Client: Which surface of the target does this minibinder cover? The target is a ChlI/MoxR AAA lid domain-containing protein from Gammaproteobacteria, possibly just one domain of it.

Target sequence: MRGVHVAEPLLDYAQALIARTRERSDLKLGLSPRAGQGLLRAAQAWAYLAARPAALPEDLQAVLPAVVAHRLERRDPAGGGDGDEVAREVIRAVPVPT

Starting binder: SEEELAREAAAALLELIKSGNIPKEATAKLVSLVEAGDTKGFRKKLREEVEKVRKTSPKKVEIIIKALQTNSKKLFNHFIYNLLKLAAEYLEQQ

Here is the predicted structure of the unmutated complex.
Amino acid sequence: MRGVHVAEPLLDYAQALIARTRERSDLKLGLSPRAGQGLLRAAQAWAYLAARPAALPEDLQAVLPAVVAHRLERRDPAGGGDGDEVAREVIRAVPVPT
Amino acid sequence: SEEELAREAAAALLELIKSGNIPKEATAKLVSLVEAGDTKGFRKKLREEVEKVRKTSPKKVEIIIKALQTNSKKLFNHFIYNLLKLAAEYLEQQ
Repeated sequence: MRGVHVAEPLLDYAQALIARTRERSDLKLGLSPRAGQGLLRAAQAWAYLAARPAALPEDLQAVLPAVVAHRLERRDPAGGGDGDEVAREVIRAVPVPT
Repeated sequence: SEEELAREAAAALLELIKSGNIPKEATAKLVSLVEAGDTKGFRKKLREEVEKVRKTSPKKVEIIIKALQTNSKKLFNHFIYNLLKLAAEYLEQQ
């Protein structure tokens, strides 16, 4: 496969991002555990569009807002910002792997 | 609906990228503008690139321009999501 490479630390980072969405009390329903493959595939697509041979942590960060905006529901519809803001909060809460 | 328009615009854009009608360098610039949060720059660059190919791809260009004119954050998020989904599906087939 001459696709975009995904290293094991990136897999772990994707799972940590998903877990964080499930821990948030202000979300009605976080991302499912199965969403990890979809998130990784989105990061690979992003790297491909950027003309890079490997997905990086910043690719997951770049795609997370669109995935969150599409999938997540807040517990209180009046509470807090949009999907971009939720994604930024999740990104800030999860350490980037080295 | 905005979701349908976003999906159609994303499909149109991906086809222009795959065919080389939007060159790799322009695509990488579009990606960098999204990463920088530069929505105005992204819309301007995308319009510029698709207008270059209007004569050969008029329907694809019309769909993309219509999506740009809607100027909706919800539509933009659907557009990026669908672009990524379709690109990922394409890569799996390679």

Consultant: It covers a mostly helical face. The target's A42, A45, W46, Y48, L49 and A50 form a nonpolar patch that continues through V63, A66 and A69, bordered by R41, H70, D82 and D84. The binder meets it with its second and fifth helices. The structures and binding effects here all come from prediction, so they are plausible estimates rather than measurements.

Client: The first trial is E35A, in the binder's second helix. What happens?

Consultant: It is expected to hurt. E35 lies against the target's W46 and hydrogen bonds to it, though near the like-charged D59. Alanine gives that up and only grazes the target's E58 and A62. The lost contact may matter more than the relieved repulsion.

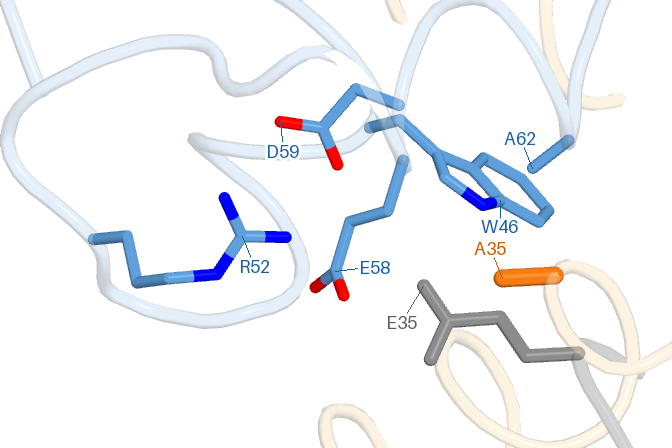
E35A near the target's W46, E58 and D59, with the old side chain gray, the new one orange and target residues blue. Only one of the repeated predictions is pictured each time, with dashes for its possible hydrogen bonds; only those that persist from model to model count as bonds in the text.

Client: What about E8Q, in the first helix?

Consultant: That is a predicted gain, and it becomes the working design. Neither side chain has a lasting target contact. Elsewhere, the binder's I17 now meets the target's L49, and Q94 forms a backbone hydrogen bond with the target's R2. Any benefit from removing the charge is presumably indirect.

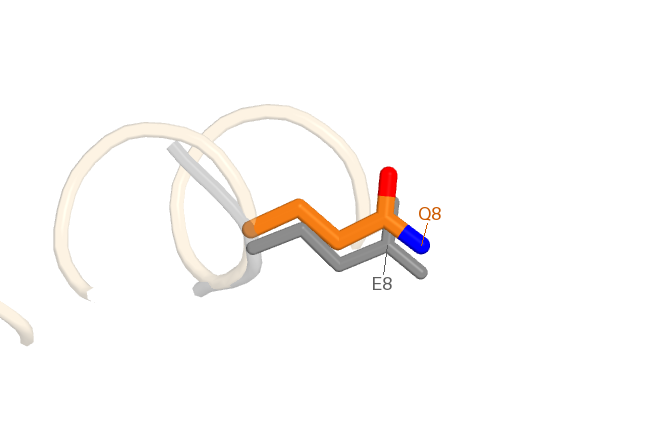
E8Q, with no target residue close enough to draw.

Client: And T27L, in the second helix?

Consultant: A predicted loss. T27 rests against the target's L49, which leucine hardly reaches, and the binder's I17 and A28 lose their hold on L49 and A50. The larger side chain may fit this spot poorly despite being more hydrophobic.

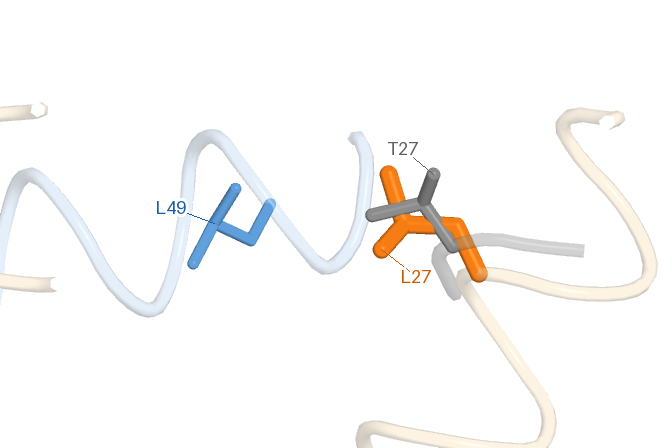
T27L beside the target's L49.

Client: How do Y81F, A88P and E92D fare together in the fifth helix?

Consultant: They are predicted to destabilize the complex severely. F81 keeps tyrosine's contact with the target's H70 but drops V67. P88 and D92 both lose the target's R41, including the salt bridge from E92. Proline could distort the helix, but the trial cannot single it out.

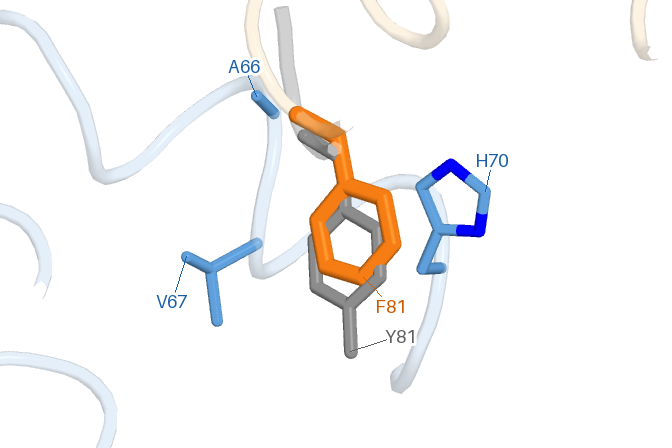
Y81F with the target's A66, V67 and H70.

Client: What does K73H do, in that same helix?

Consultant: It is expected to hurt. Lysine forms a salt bridge with the target's D84, whereas histidine touches and hydrogen bonds to it. Histidine is shorter and mostly uncharged, so it probably complements this acidic edge less well.

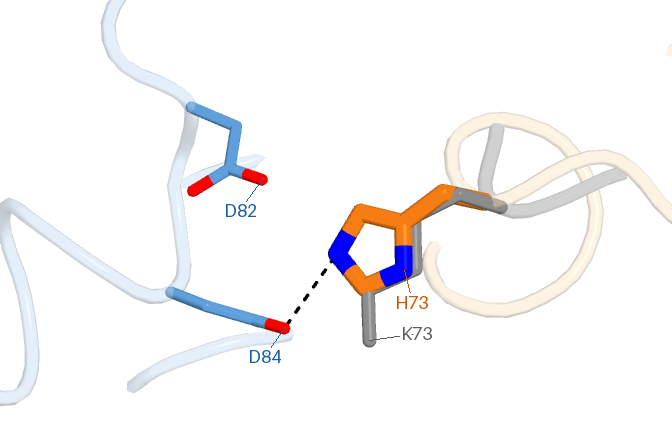
K73H near the target's D82 and D84.

Client: And L83I, farther along?

Consultant: The predicted loss is large. L83 nestles against the target's L49, while isoleucine only skims it. The target's A45 also exchanges the binder's L84 for L91. The two side chains are the same size, so branching nearer the backbone probably spoils the fit.

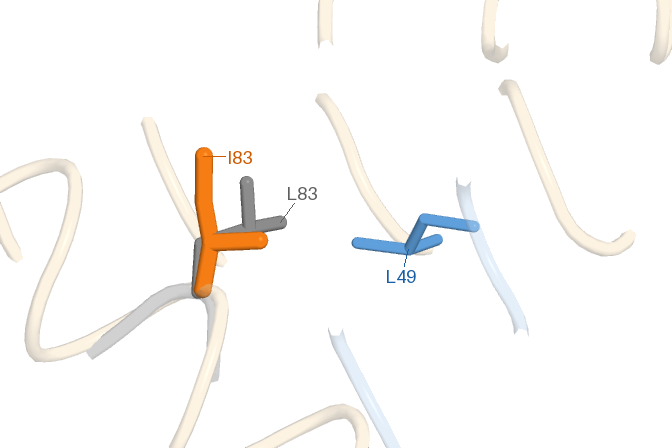
L83I beside the target's L49.

Client: What comes of A28S, Y81L and A88V?

Consultant: The set is predicted to destabilize the complex. S28 keeps the target's A50 and adds a hydrogen bond to its backbone, L81 trades V67 and H70 for A66, and V88 reaches M1 as well as R41. Meanwhile, the binder's I17, N77 and L84 lose contacts. The cost cannot be assigned to one substitution.

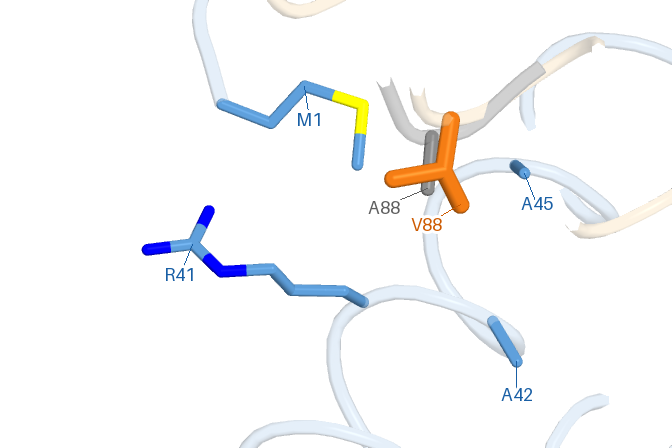
A88V with the target's M1, R41, A42 and A45.

Client: What about Y81S alone?

Consultant: It is predicted to make little difference, and the working design keeps tyrosine. Serine gives up the ring's packing against the target's V67 and H70, only brushing A66 and V67. The binder's N77 swaps the target's A69 for a hydrogen bond to D84. The ring seems dispensable here.

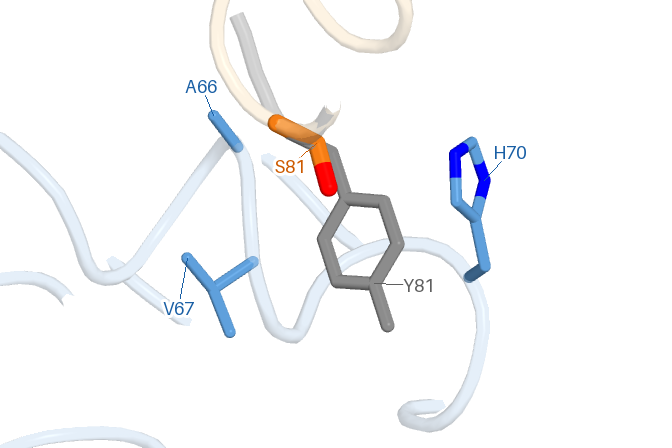
Y81S with the target's A66, V67 and H70.

Client: How about K73T, L91F and E92A?

Consultant: Together they are expected to hurt badly. T73 and A92 give up the salt bridges to the target's D84 and R41. F91 keeps leucine's contacts with M1 and Y48 and spreads onto R2, V4 and Q44. That broader contact may not offset the lost charge pairing, or may itself be a poor fit.

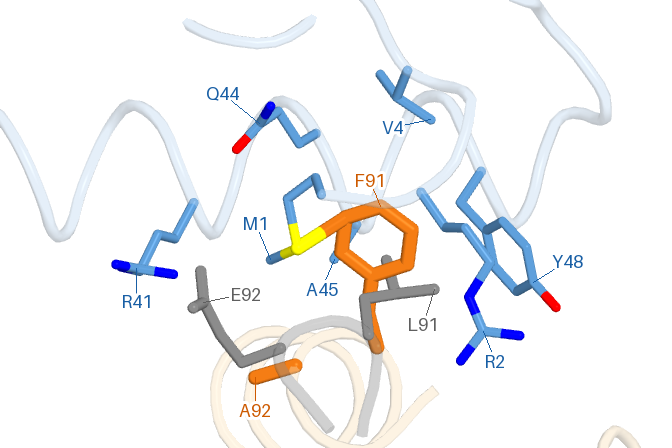
L91F and E92A with the target's M1, R2, V4, R41, Q44 and Y48.

Client: What is the outcome of V31M, in the second helix?

Consultant: It is predicted to stabilize the complex and joins the working design. Valine touches the target's W46, L49 and A50, and methionine keeps W46 and L49. The binder's E35 also loses W46 and a salt bridge to R52, so its contacts are not indispensable. Flexible methionine may mold better to the patch, but the contacts alone do not explain the gain.

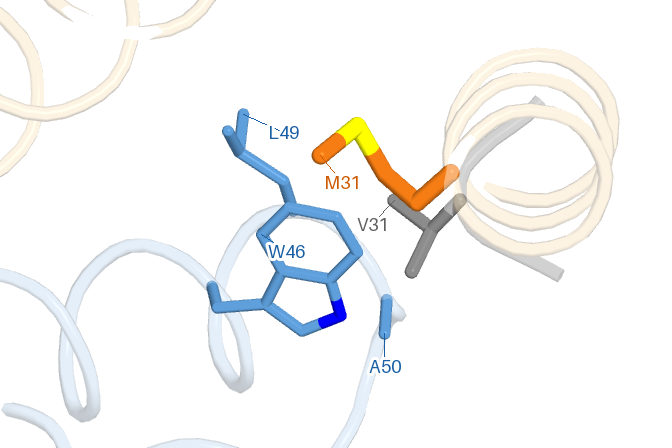
V31M with the target's W46, L49 and A50.

Client: And V34L with E89I and L91F?

Consultant: That combination brings a large predicted loss. L34 touches the target's W46 as valine does, and I89 gives up only a faint contact with R41. F91 extends from Y48 onto R2, G3 and V4, while the binder's I17 leaves L49. Phenylalanine again accompanies a steep decline, though it is not isolated.

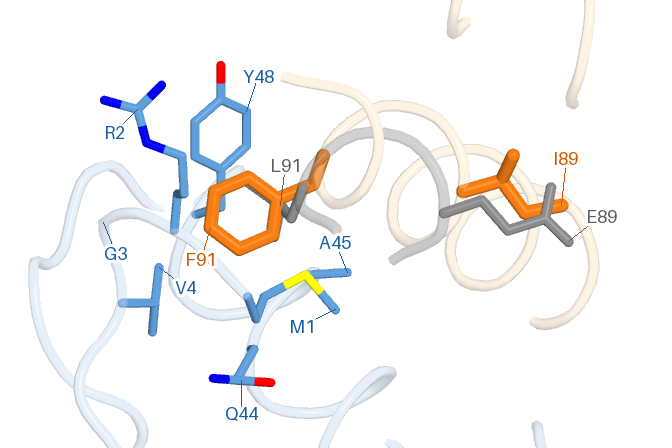
L91F and E89I with the target's R2, G3, V4 and Y48.

Client: What does N82L do, in the fifth helix?

Consultant: The predicted effect is neutral, and it is not kept. Neither side chain settles against the target. The binder's K74 gains the target's E73 and P77, while K73 loses its salt bridge to D82, changes that may offset each other.

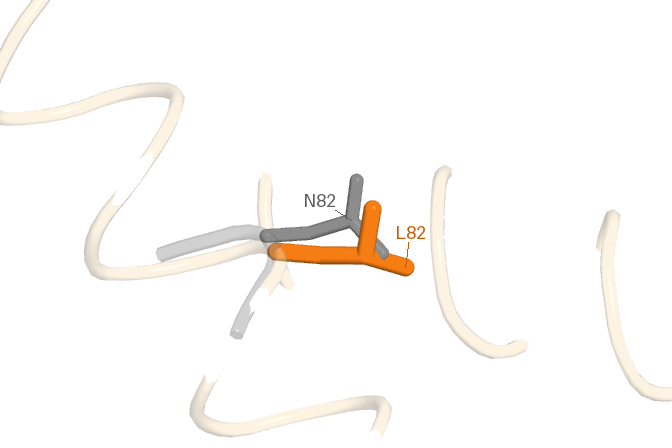
N82L, with no target residue within drawing range.

Client: What about I80L, Y81Q and Y90W?

Consultant: They are expected to hurt. L80 loosens isoleucine's contact with the target's A66. Q81 stays on A66 and hydrogen bonds to its backbone and to H70, and W90 keeps tyrosine's contact with Y48. The binder's K73 loses D82. The new hydrogen bonds apparently do not make up for the other changes.

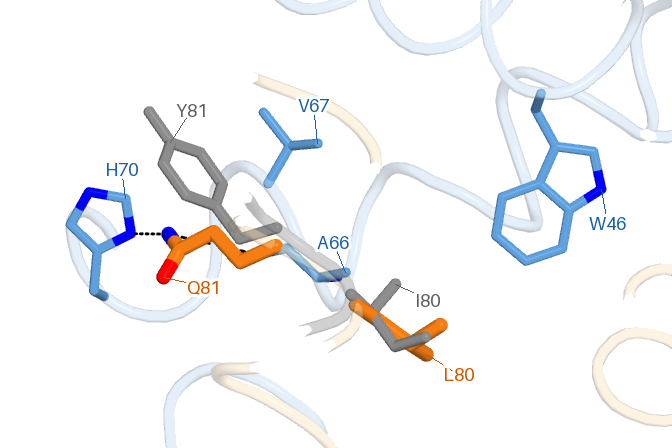
Y81Q and I80L with the target's W46, A66, V67 and H70.

Client: And I80L with Y81F and L91V?

Consultant: This gives a predicted loss. L80 holds the target's A66 here, F81 keeps H70 but leaves A66, and V91 still meets Y48. The binder's L84 loses A45. Looser nonpolar packing is a possible cause, with no single substitution identifiable.

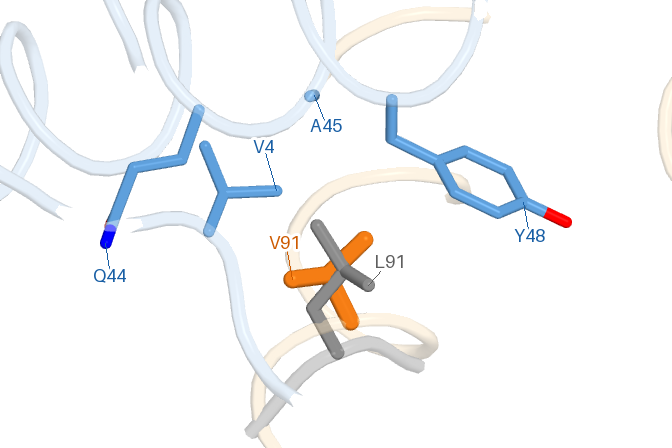
L91V with the target's V4, Q44, A45 and Y48.

Client: How do N77L, H78F and E92D turn out?

Consultant: They are expected to help, and all three enter the working design. Asparagine touches the target's A69, while L77 covers A66 too, plausibly a better match for those methyl groups. F78 drops a faint contact with H70, and the shorter D92 keeps the salt bridge to R41. The credit belongs to the set.

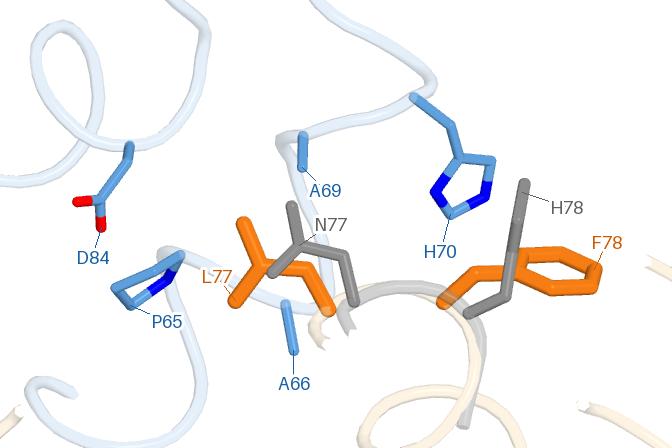
N77L and H78F with the target's A66, A69 and H70.

Client: What happens with L77M, Y81W and L91R?

Consultant: They are predicted to destabilize the complex sharply. M77 adds the target's P65 to A66 and A69. W81 keeps A66 and gains V67, but loses H70 and tyrosine's hydrogen bond to R71. R91 touches Q44 as well as Y48, putting a charge where leucine offers nonpolar packing. Bulk or charge could be responsible.

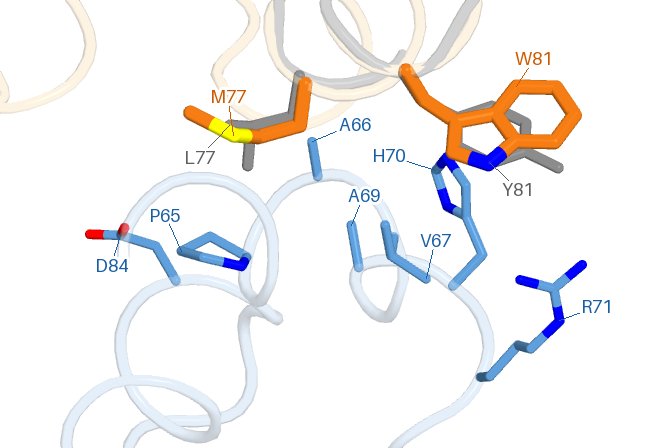
L77M and Y81W with the target's P65, A66, V67, A69, H70 and R71.

Client: What about P23T, T56S and F76P?

Consultant: The predicted loss is severe, and the binder can no longer be placed reliably on the target. None of the original residues, in a loop, the third helix and the fifth helix respectively, makes a steady target contact. Proline at 76 may disrupt the helix carrying much of the interface, though the others could contribute.

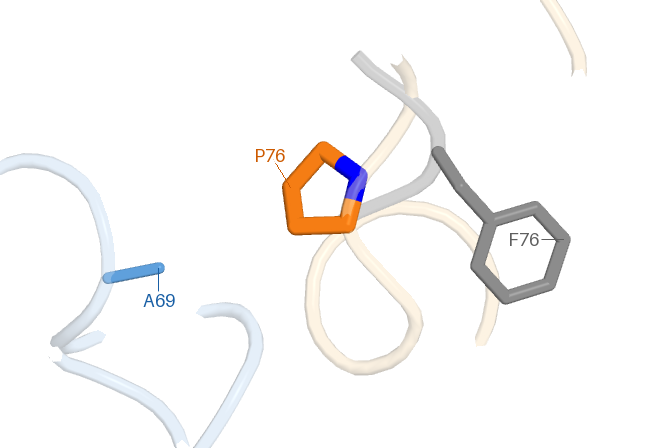
F76P near the target's A69, with the variant overlaid on the working design's pose.

Client: And L84A, in the fifth helix?

Consultant: It is expected to hurt. Leucine sits among the target's A45, W46 and V63, while alanine reaches only W46. The binder's I17 and L83 also lose L49, and K73 loses the target's D84. Leucine probably fills a hollow and steadies the surrounding interface.

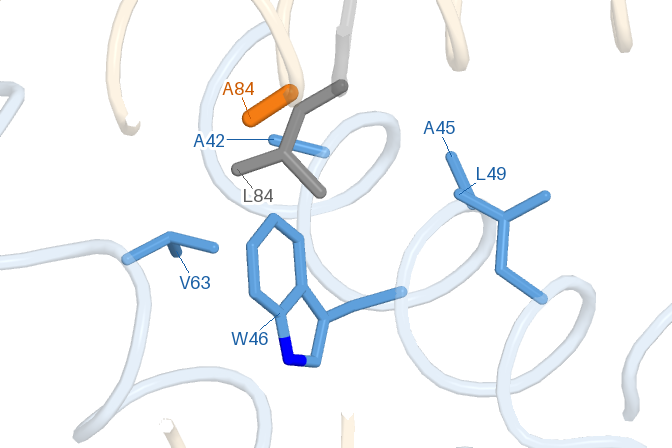
L84A with the target's A45, W46, L49 and V63.

Client: What does L77E do?

Consultant: It is predicted to destabilize the complex. Leucine's packing against the target's A66 and A69 disappears, and glutamate brings a negative charge close to the target's D84. Lost nonpolar contact and repulsion are both likely contributors.

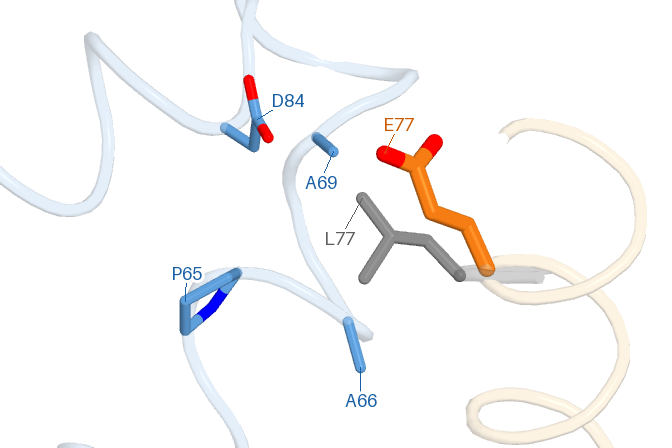
L77E with the target's A66, A69 and D84.

Client: Which design is best overall?

Consultant: The one carrying E8Q, V31M, N77L, H78F and E92D. It is predicted to bind far better than the start, with a confidently modelled interface.

Its sequence: SEEELARQAAAALLELIKSGNIPKEATAKLMSLVEAGDTKGFRKKLREEVEKVRKTSPKKVEIIIKALQTNSKKLFLFFIYNLLKLAAEYLDQQ

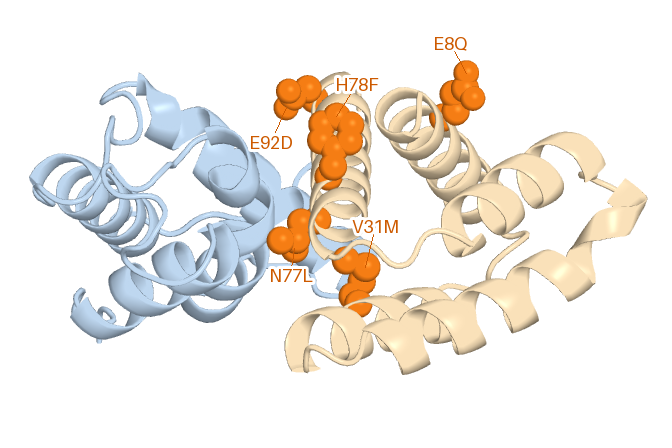
The whole final complex, with the target pale blue, the binder pale orange and side chains that differ from the start as orange spheres.

Client: So what does this target want from a binder?

Consultant: The predictions favor closely fitted nonpolar side chains in the center: leucine at binder position 84 against the target's A45, W46 and V63, leucine at 83 against L49, and methionine at 31 against W46 and L49. The binder's I17, T27, A28 and V34 complete that patch. Leucine suits 77 beside the target's A66 and A69, supported by I80, and the binder's Y90 and L91 cover Y48, although the evidence for those residues comes mostly from combined substitutions. Position 81 appears more tolerant.

At the edges, they favor lysine at 73 facing the target's D82 and D84, and, less certainly, an acidic residue at 92 facing R41. They disfavor an acid at 77, isoleucine at 83, leucine at 27, alanine at 35 or 84, and probably proline within the fifth helix or phenylalanine at 91. Added contacts alone do not reliably bring a predicted gain.